A surface rich in methionine poses an awkward chemical problem: its greasy, flexible side chains need covering, while the charged groups and exposed backbone around them need polar partners. That is the situation at this site on a copper(I)-binding protein from Pseudomonadota.

The target sequence is: MRVVAVLLALSAGCAHAADIEVVAPWTRATVRLLKVSSAYMELRSAQGATLVGASSPVAGSVELHEMRMEGDLMKMRFVPRLPLPAGKSVALTPGGYHLMLYDLKQQLQEGTRVPIRLDFEISGGGRESLQIQAEVRPLR

The starting minibinder, 63 residues long, is: QSPLERLEDFLDIFMIIGVQRQREENKKKKEKGEEVDDNFYEFRFKRRPFRQYQRLLRLLRQQ

Predicted starting complex, target first:
């Protein structure tokens, strides 16, 4: 009887385990008239996932973009889906993939934190969401 | 702060300011019924100057 109860509890725990890890999320502080900022982090999925959306209560929208330099030309494009290969770390960094926070509803002040919701498609076709707190770093 | 980190900060802030200006212009175009592409931004990065960038940042902070 006790062995059966323990096994059932372990199975229920495994079925609810999240496999997404977000490391060192941060965003850049703004001044009063600046209504755009960007956010950065490392993402890892043990089993594989795809980042498919983001949002924040402090922004009108949050979008994933890729930045590239082609000579002296900075190009930025919307990226609707970012694969997270199983067991690999994927970086969102200045000069690469990043989140854009648009239509900010408030100034982002250094030393505070900004909640960001990340939406994923996981292996097997399900969806998961994760809320993180991005550290607001100095604008300079 | 390393020279690379300084360059990355500069590019990031340049991008943010450039995107805001382009989005403001795109909003005006949409109000006039013009089509815009909000999924793509392109900015020509001029070599110099770091001082003009810092001046722009100060002006934005005074607003």
């Amino acid at each position: 009887m006790r062995v059966v109860a323990v096994l059932l509890a372990l199975s229920a725990g495994c079925a609810h385990a999240a496999d997404i890890e977000v490391v060192a999320p941060w965003t850049r502080a703004t001044v009063r008239l600046l209504k755009v900022s960007s956010a950065y982090m490392e993402l890892r999925s043990a089993q594989g996932a795809t980042l498919v959306g983001a949002s924040s209560p402090v922004a009108g929208s949050v979008e994933l973009h890729e930045m590239r330099m082609e000579g002296d030309l900075m190009k930025m494009r919307f990226v609707p889906r970012l694969p997270l290969p199983a067991g690999k770390s994927v970086a969102l960094t200045p000069g690469g993939y990043h989140l854009m926070l648009y239509d900010l509803k408030q100034q982002l002040q250094e030393g505070t934190r900004v909640p960001i919701r990340l939406d994923f498609e996981i292996s097997g076709g399900g969806r998961e969401s994760l809320q993180i707190q991005a550290e607001v770093r100095p604008l300079r | 702060q390393s020279p690379l980190e300084r360059l990355e900060d500069f590019l990031d802030i340049f991008m943010i300011i450039g995107v805001q200006r382009q989005r403001e212009e795109n909003k005006k175009k949409k109000e006039k019924g013009e089509e815009v592409d909000d999924n793509f931004y392109e900015f020509r990065f001029k070599r110099r100057p770091f001082r003009q960038y810092q001046r722009l940042l100060r002006l934005l902070r005074q607003q």

The binder lays its first helix across the target's strands and pairs a short strand of its own with one of them. A second helix follows. All structures and binding effects here come from computation, with no measurement behind them. Each step mutates the best design so far, which I call the reference, and is compared with it. Residues belong to the binder unless I mark them as the target's.

Step 1 makes I13T+I17L in the first helix, and the predicted effect is positive. I13 rests against target R28 and L139, whereas the smaller, more polar threonine only grazes target L139 and R140. I17 has no lasting partner, and leucine there just reaches target L34. Elsewhere, V19 picks up target V36 and F50 picks up target G71, while L11 loosens from target M74. A small resettling of the binder may explain the gain, but neither mutation can take the credit alone. Both go into the reference.

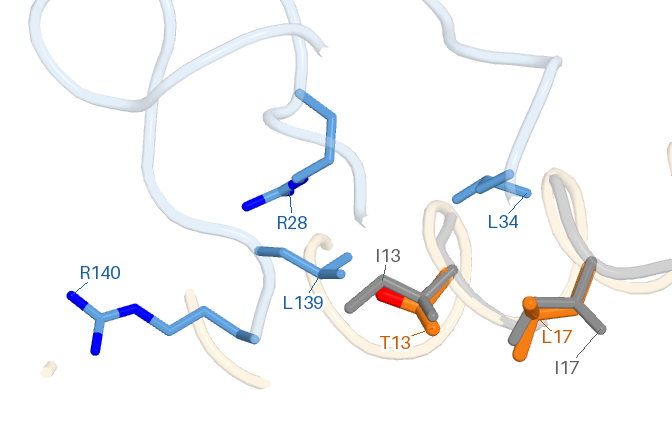
I13T+I17L near target R28, L34, L139 and R140, with old side chains in gray, new ones in orange and target residues in blue. These views use one predicted model apiece and draw its polar contacts as dashes; the text goes by what most predictions agree on, which may be fewer bonds.

Step 2, Y41L in the binder's strand, has a negative predicted effect. Tyrosine lies against target H65 and M76, and its backbone hydrogen-bonds to that of M76. Leucine preserves the contacts with target M76 but no longer meets H65. Since the strand pairing survives, the likely cost is the lost fit between the tyrosine ring and the histidine. The reference keeps Y41.

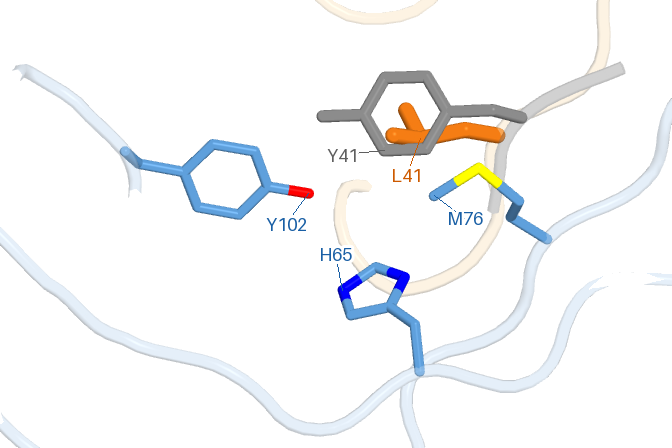
Y41L beside target H65, M76 and Y102.

For M15L+Y53M, step 3, the prediction is negative. M15 extends from the first helix into a cluster formed by target M67, M74, M76, H98 and M100. Leucine is also hydrophobic, but shorter and branched, and it loses target M67. Position 53, in the second helix, has no stable target contact before or after. That makes M15L the likelier cause, though the pair cannot prove it. Neither is kept.

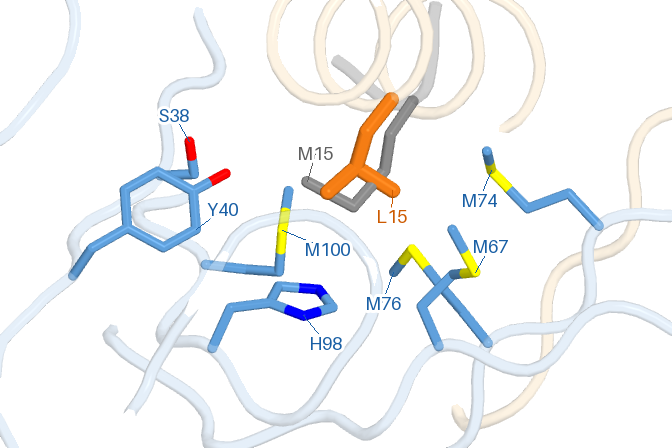
M15L among target M67, M74, M76, H98 and M100.

Step 4 tries M15A alone, and the predicted effect is strongly negative. Of the whole cluster, alanine touches only target M74. L11 regains that same methionine, but D12 loses its hydrogen bond to target S38, I16 leaves target R28, and D9 leaves target R140. A methyl group probably leaves a hollow where methionine sat and lets neighboring parts of the helix shift. M15 stays.

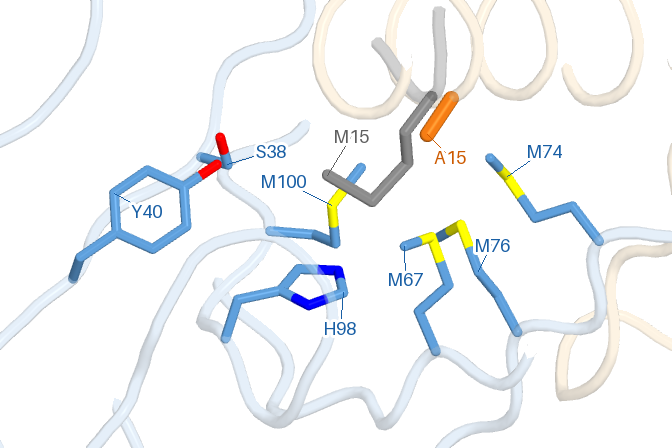
M15A with target M67, M74, M76, H98 and M100 around it.

Step 5 combines N39H+Y41H, with a negative predicted result. In the loop before the strand, H39 reproduces the packing and backbone hydrogen bond that asparagine makes with target F78. H41 holds on to target M76 but loses H65, as leucine did, which suggests that having a ring is not sufficient there. New contacts between the binder's far end and target L139 and R32 come with the loss of F40 against target K75 and F50 against target G71. The pair is dropped.

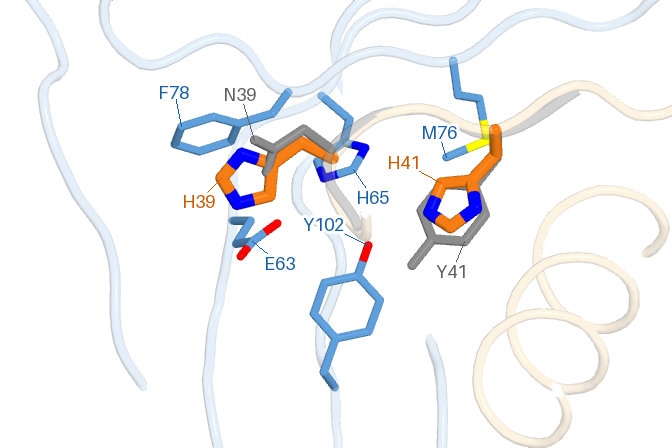
N39H+Y41H near target H65, M76, F78 and Y102.

The predicted effect of step 6, R44F at the end of the strand, is negative. Arginine lies along target D72 and L73 and forms a salt bridge with the aspartate. Phenylalanine can still cover target L73, but offers nothing to a carboxylate. R51 takes over a salt bridge to target D72, apparently an inadequate substitute, while F45 and F50 lose packing against the same target loop. The reference is unchanged.

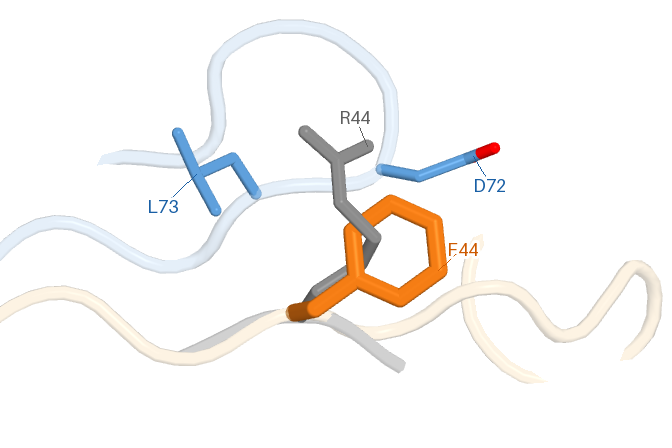
R44F next to target D72 and L73.

Step 7 puts E8D+L11K near the start of the first helix and comes out negative in the prediction. Aspartate is one methylene shorter than glutamate and loses the contact with target P94. L11 only brushes target M67, M74 and G95, and lysine brushes M74 alone. Either the shorter reach or a charge beside the methionines could be responsible. Both mutations are discarded.

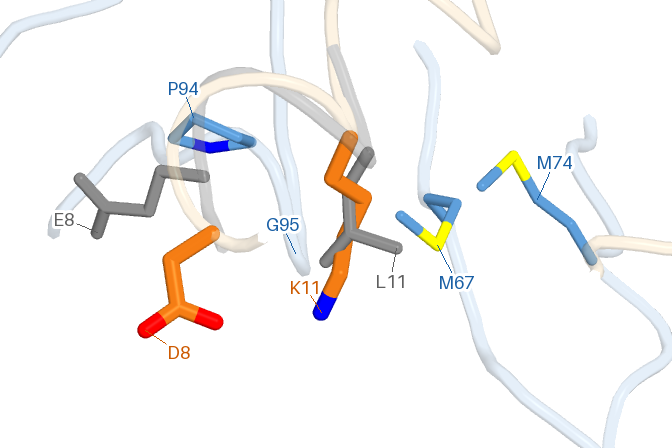
E8D+L11K with target M67, M74, P94 and G95.

With E8P in step 8, the predicted effect is negative. The contact with target P94 disappears, and the changes spread along the helix: D9 loses its salt bridge to target R28, and D12 its hydrogen bonds to target S38 and Y40. Proline restricts the backbone and lacks an amide hydrogen, so it plausibly alters how the helix sits. The second helix gains contacts with target L139 and R140, which evidently do not compensate. E8 remains.

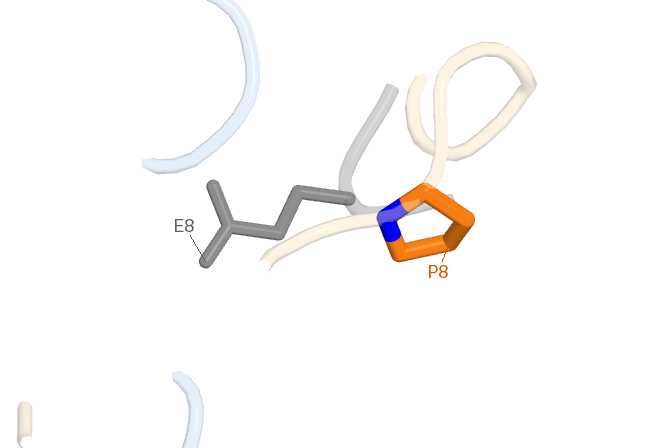
E8P, with the old binder laid onto the new pose and no target residue near enough to draw.

Step 9 is Y41W, and its predicted effect is negative. Tryptophan keeps the backbone bond to target M76 and lies against target M74 and M76, but misses H65. In the first helix, F14 loses target M74 and V19 loses target V36. The larger ring may be competing with the helix for space while leaving tyrosine's job undone, and it is not adopted.

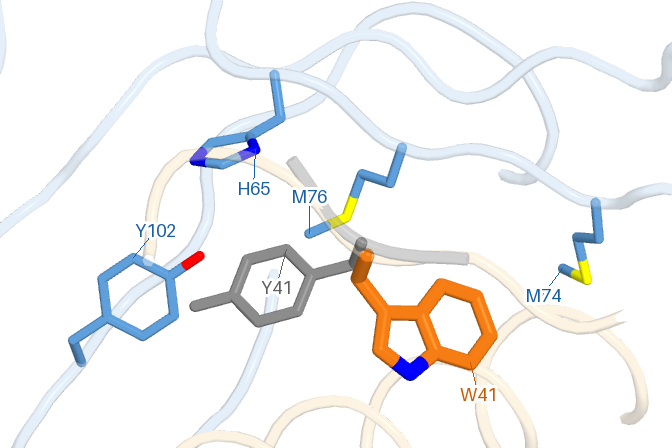
Y41W alongside target H65, M74, M76 and Y102.

Step 10 introduces Q20W in the first helix, for a negative predicted effect. Glutamine hydrogen-bonds to the backbone of target L33 and K35 and touches L34. Tryptophan spreads over target L34, K35 and V36 but gives up the hydrogen bonding. This loop seems to be served better by an amide, which can both donate and accept, than by more hydrophobic surface. Q20 is retained.

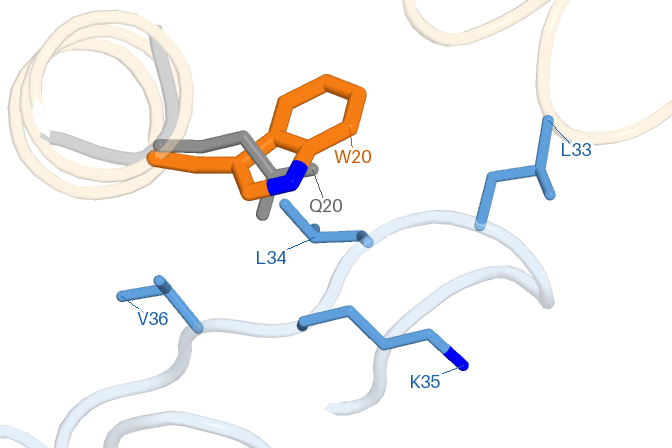
Q20W by target L33, L34, K35 and V36.

In step 11, the strand mutation F43H gives a negative prediction. The backbone hydrogen bond to target M74 persists, but the packing against that methionine goes. I16 also loses target R28 and S38, and V19 loses target V36. Phenyl rings associate well with methionine, and the smaller, more polar histidine is probably a poorer partner. The reference keeps F43.

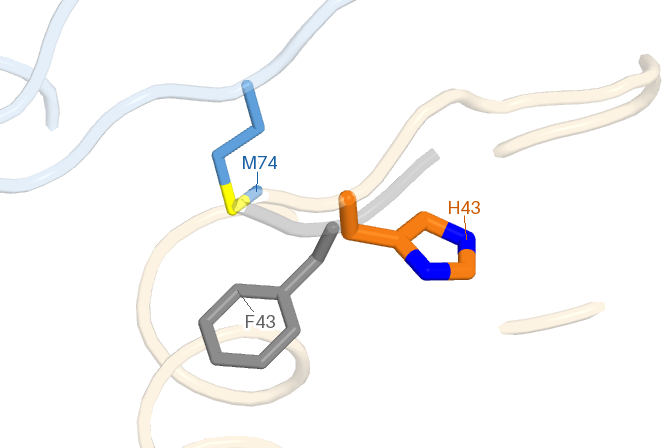
F43H beside target M74.

Step 12 pairs F43Y+F50N, and the predicted effect is negative. Tyrosine adds only a hydroxyl, yet like histidine it keeps the backbone bond to target M74 and loses the packing. In the second helix, asparagine gives up the contact F50 makes with target G71. The result fits a preference for a fully nonpolar ring at 43, although F50N may contribute. Neither goes forward.

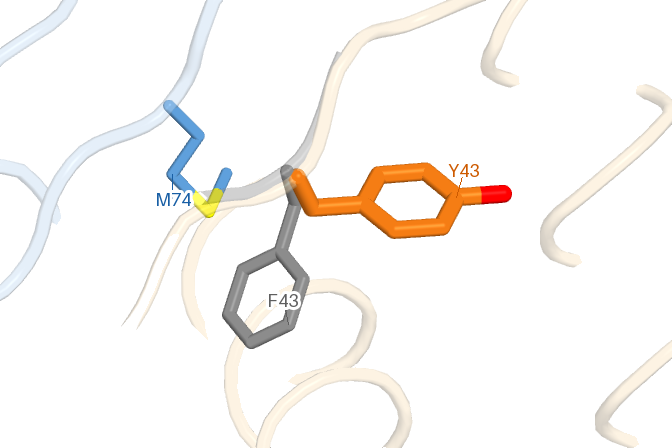
F43Y next to target M74.

Step 13 makes D12S in the first helix, with a positive predicted effect. Aspartate forms a salt bridge with target R28 and hydrogen bonds to target S38 and Y40. Serine trades these for a hydrogen bond to target R28 and still sits against target Y40 and P94. I16 loses target S38, but T13 now settles onto target L139 and R140 and hydrogen-bonds to the latter's backbone.

Why might giving up a salt bridge help? Stripping water from a carboxylate is expensive, so a small neutral hydroxyl may engage the arginine at lower cost and let the helix sit differently. S12 joins T13 and L17 in the reference.

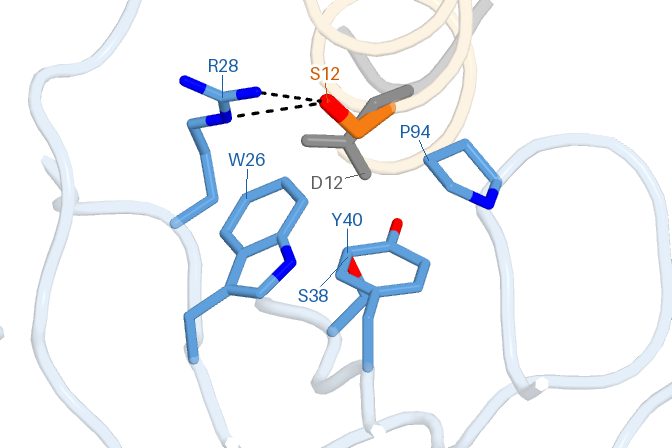
D12S among target W26, R28, S38, Y40 and P94.

R44S, in step 14, has a large negative predicted effect. Serine only skims target D72 and L73, and the salt bridge is gone. The second helix loses contacts too: F50 with target G71 and D72, and Y53 with target M69. Although K46 comes to touch target D72, the pattern suggests that R44 helps hold this target loop where other binder residues can reach it. R44 stays.

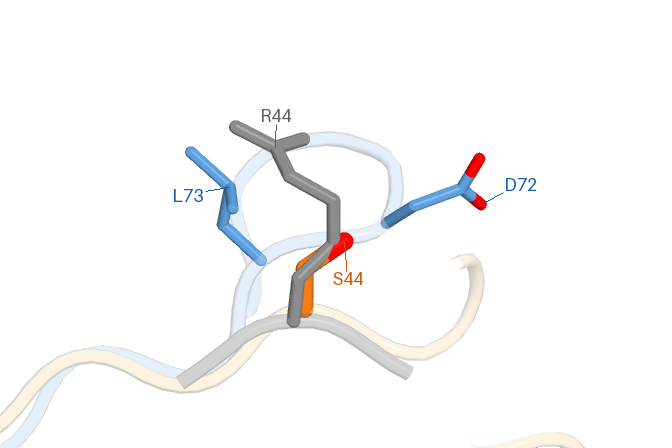
R44S near target D72 and L73.

Step 15 tests R44D+R47Y, and the prediction is strongly negative. Aspartate still touches target L73, but puts a negative charge where arginine paired with target D72. F50 and Y53 lose the same contacts as in the previous step. Position 47, in the second helix, has no persistent target partner with either side chain, so the charge reversal at 44 is the more plausible cause. The pair is set aside.

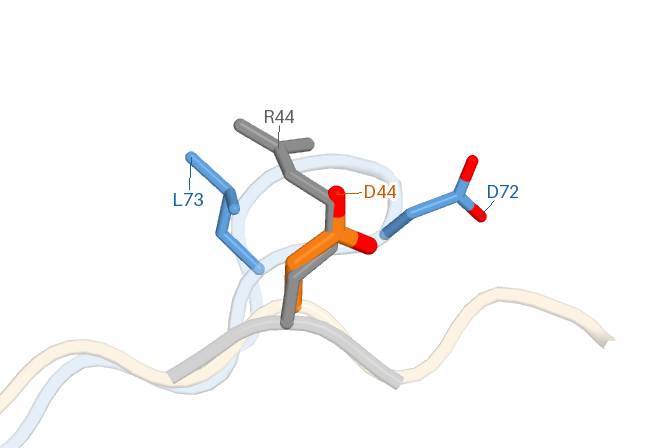
R44D with target D72 and L73.

For step 16, Y41S, the predicted effect is negative. Serine maintains the backbone bond to target M76 but does not reach target H65, and M15 loses its contact with target Y40. Leucine, histidine, tryptophan and serine all lose target H65, which supports the idea that this contact is what favors tyrosine. The reference stands.

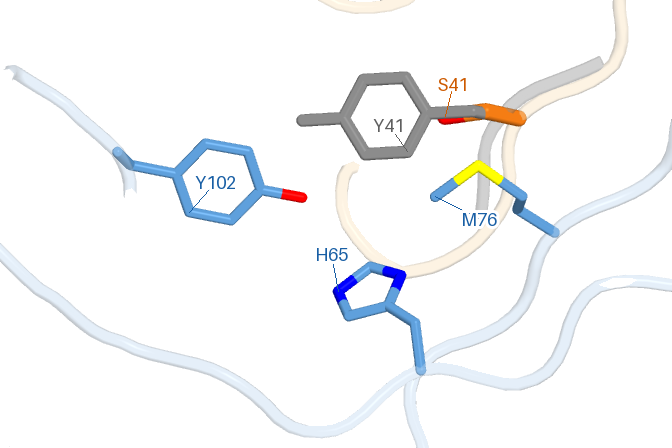
Y41S near target H65, M76 and Y102.

Step 17 brings M15I+R47Y and a negative predicted effect. Isoleucine keeps target M76 and M100 and adds P94, but loses target Y40, M74 and H98. T13 also lets go of target R140, while position 47 again makes no lasting contact. Branching close to the backbone probably stops isoleucine from threading into the cluster as methionine does, though R47Y is never tested alone. Neither is carried forward.

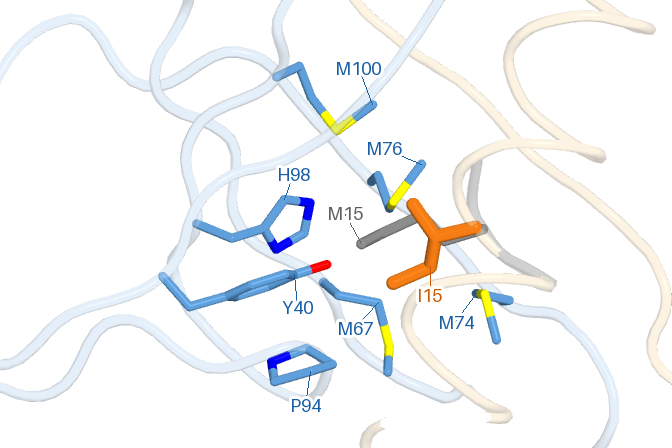
M15I among target Y40, M74, M76, P94, H98 and M100.

Step 18, E8K+F40Y, is negative in the prediction. Lysine touches target P94 as glutamate does, and tyrosine in the strand lies on target K75 and R77 as phenylalanine does. Elsewhere, M15 loses target Y40, while I16 gains target S38 and V19 gains target Y102. These contacts do not clearly explain the result, and both mutations are left out.

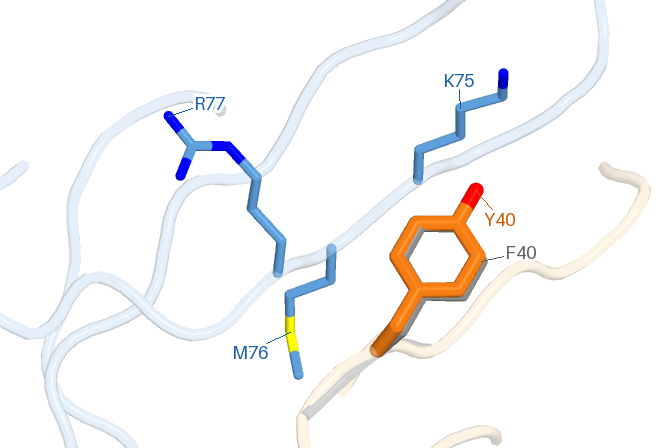
F40Y beside target K75, M76 and R77.

The best design is the reference from step 13, which carries D12S+I13T+I17L. Relative to the start, the predicted effect is strongly positive, and the interface is modelled with confidence.

Its sequence is: QSPLERLEDFLSTFMILGVQRQREENKKKKEKGEEVDDNFYEFRFKRRPFRQYQRLLRLLRQQ

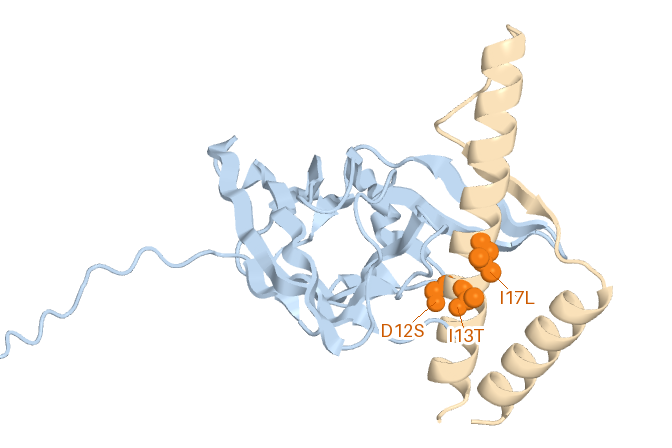
The whole final complex, with the target in pale blue, the binder in pale orange and the side chains changed by D12S+I13T+I17L as orange spheres.

For this target, the predictions favor a helix that fills the methionine cluster, next to a strand and flanking loops that pair with the backbone of target D72, M74, M76 and F78. The largest predicted losses involve positions 15 and 44. The first is best served by long, flexible, unbranched methionine, and the second by arginine, whose positive charge reaches target D72. Along the strand, the models prefer tyrosine at 41 against target H65 and phenylalanine at 43 against target M74. On the helix, they favor glutamine at 20 for the backbone of target L33 and K35, small neutral serine at 12 beside target R28, and T13 with L17 as a pair. No tested design improves on glutamate at 8.

The predictions argue against shortening or branching residue 15, removing or reversing the charge at 44, putting proline at 8, and exchanging the hydrogen bonds at 20 for bulk. They also caution against treating aromatic residues as interchangeable at 41 and 43, where the backbone pairing survives every substitution tried but the original side-chain fit does not.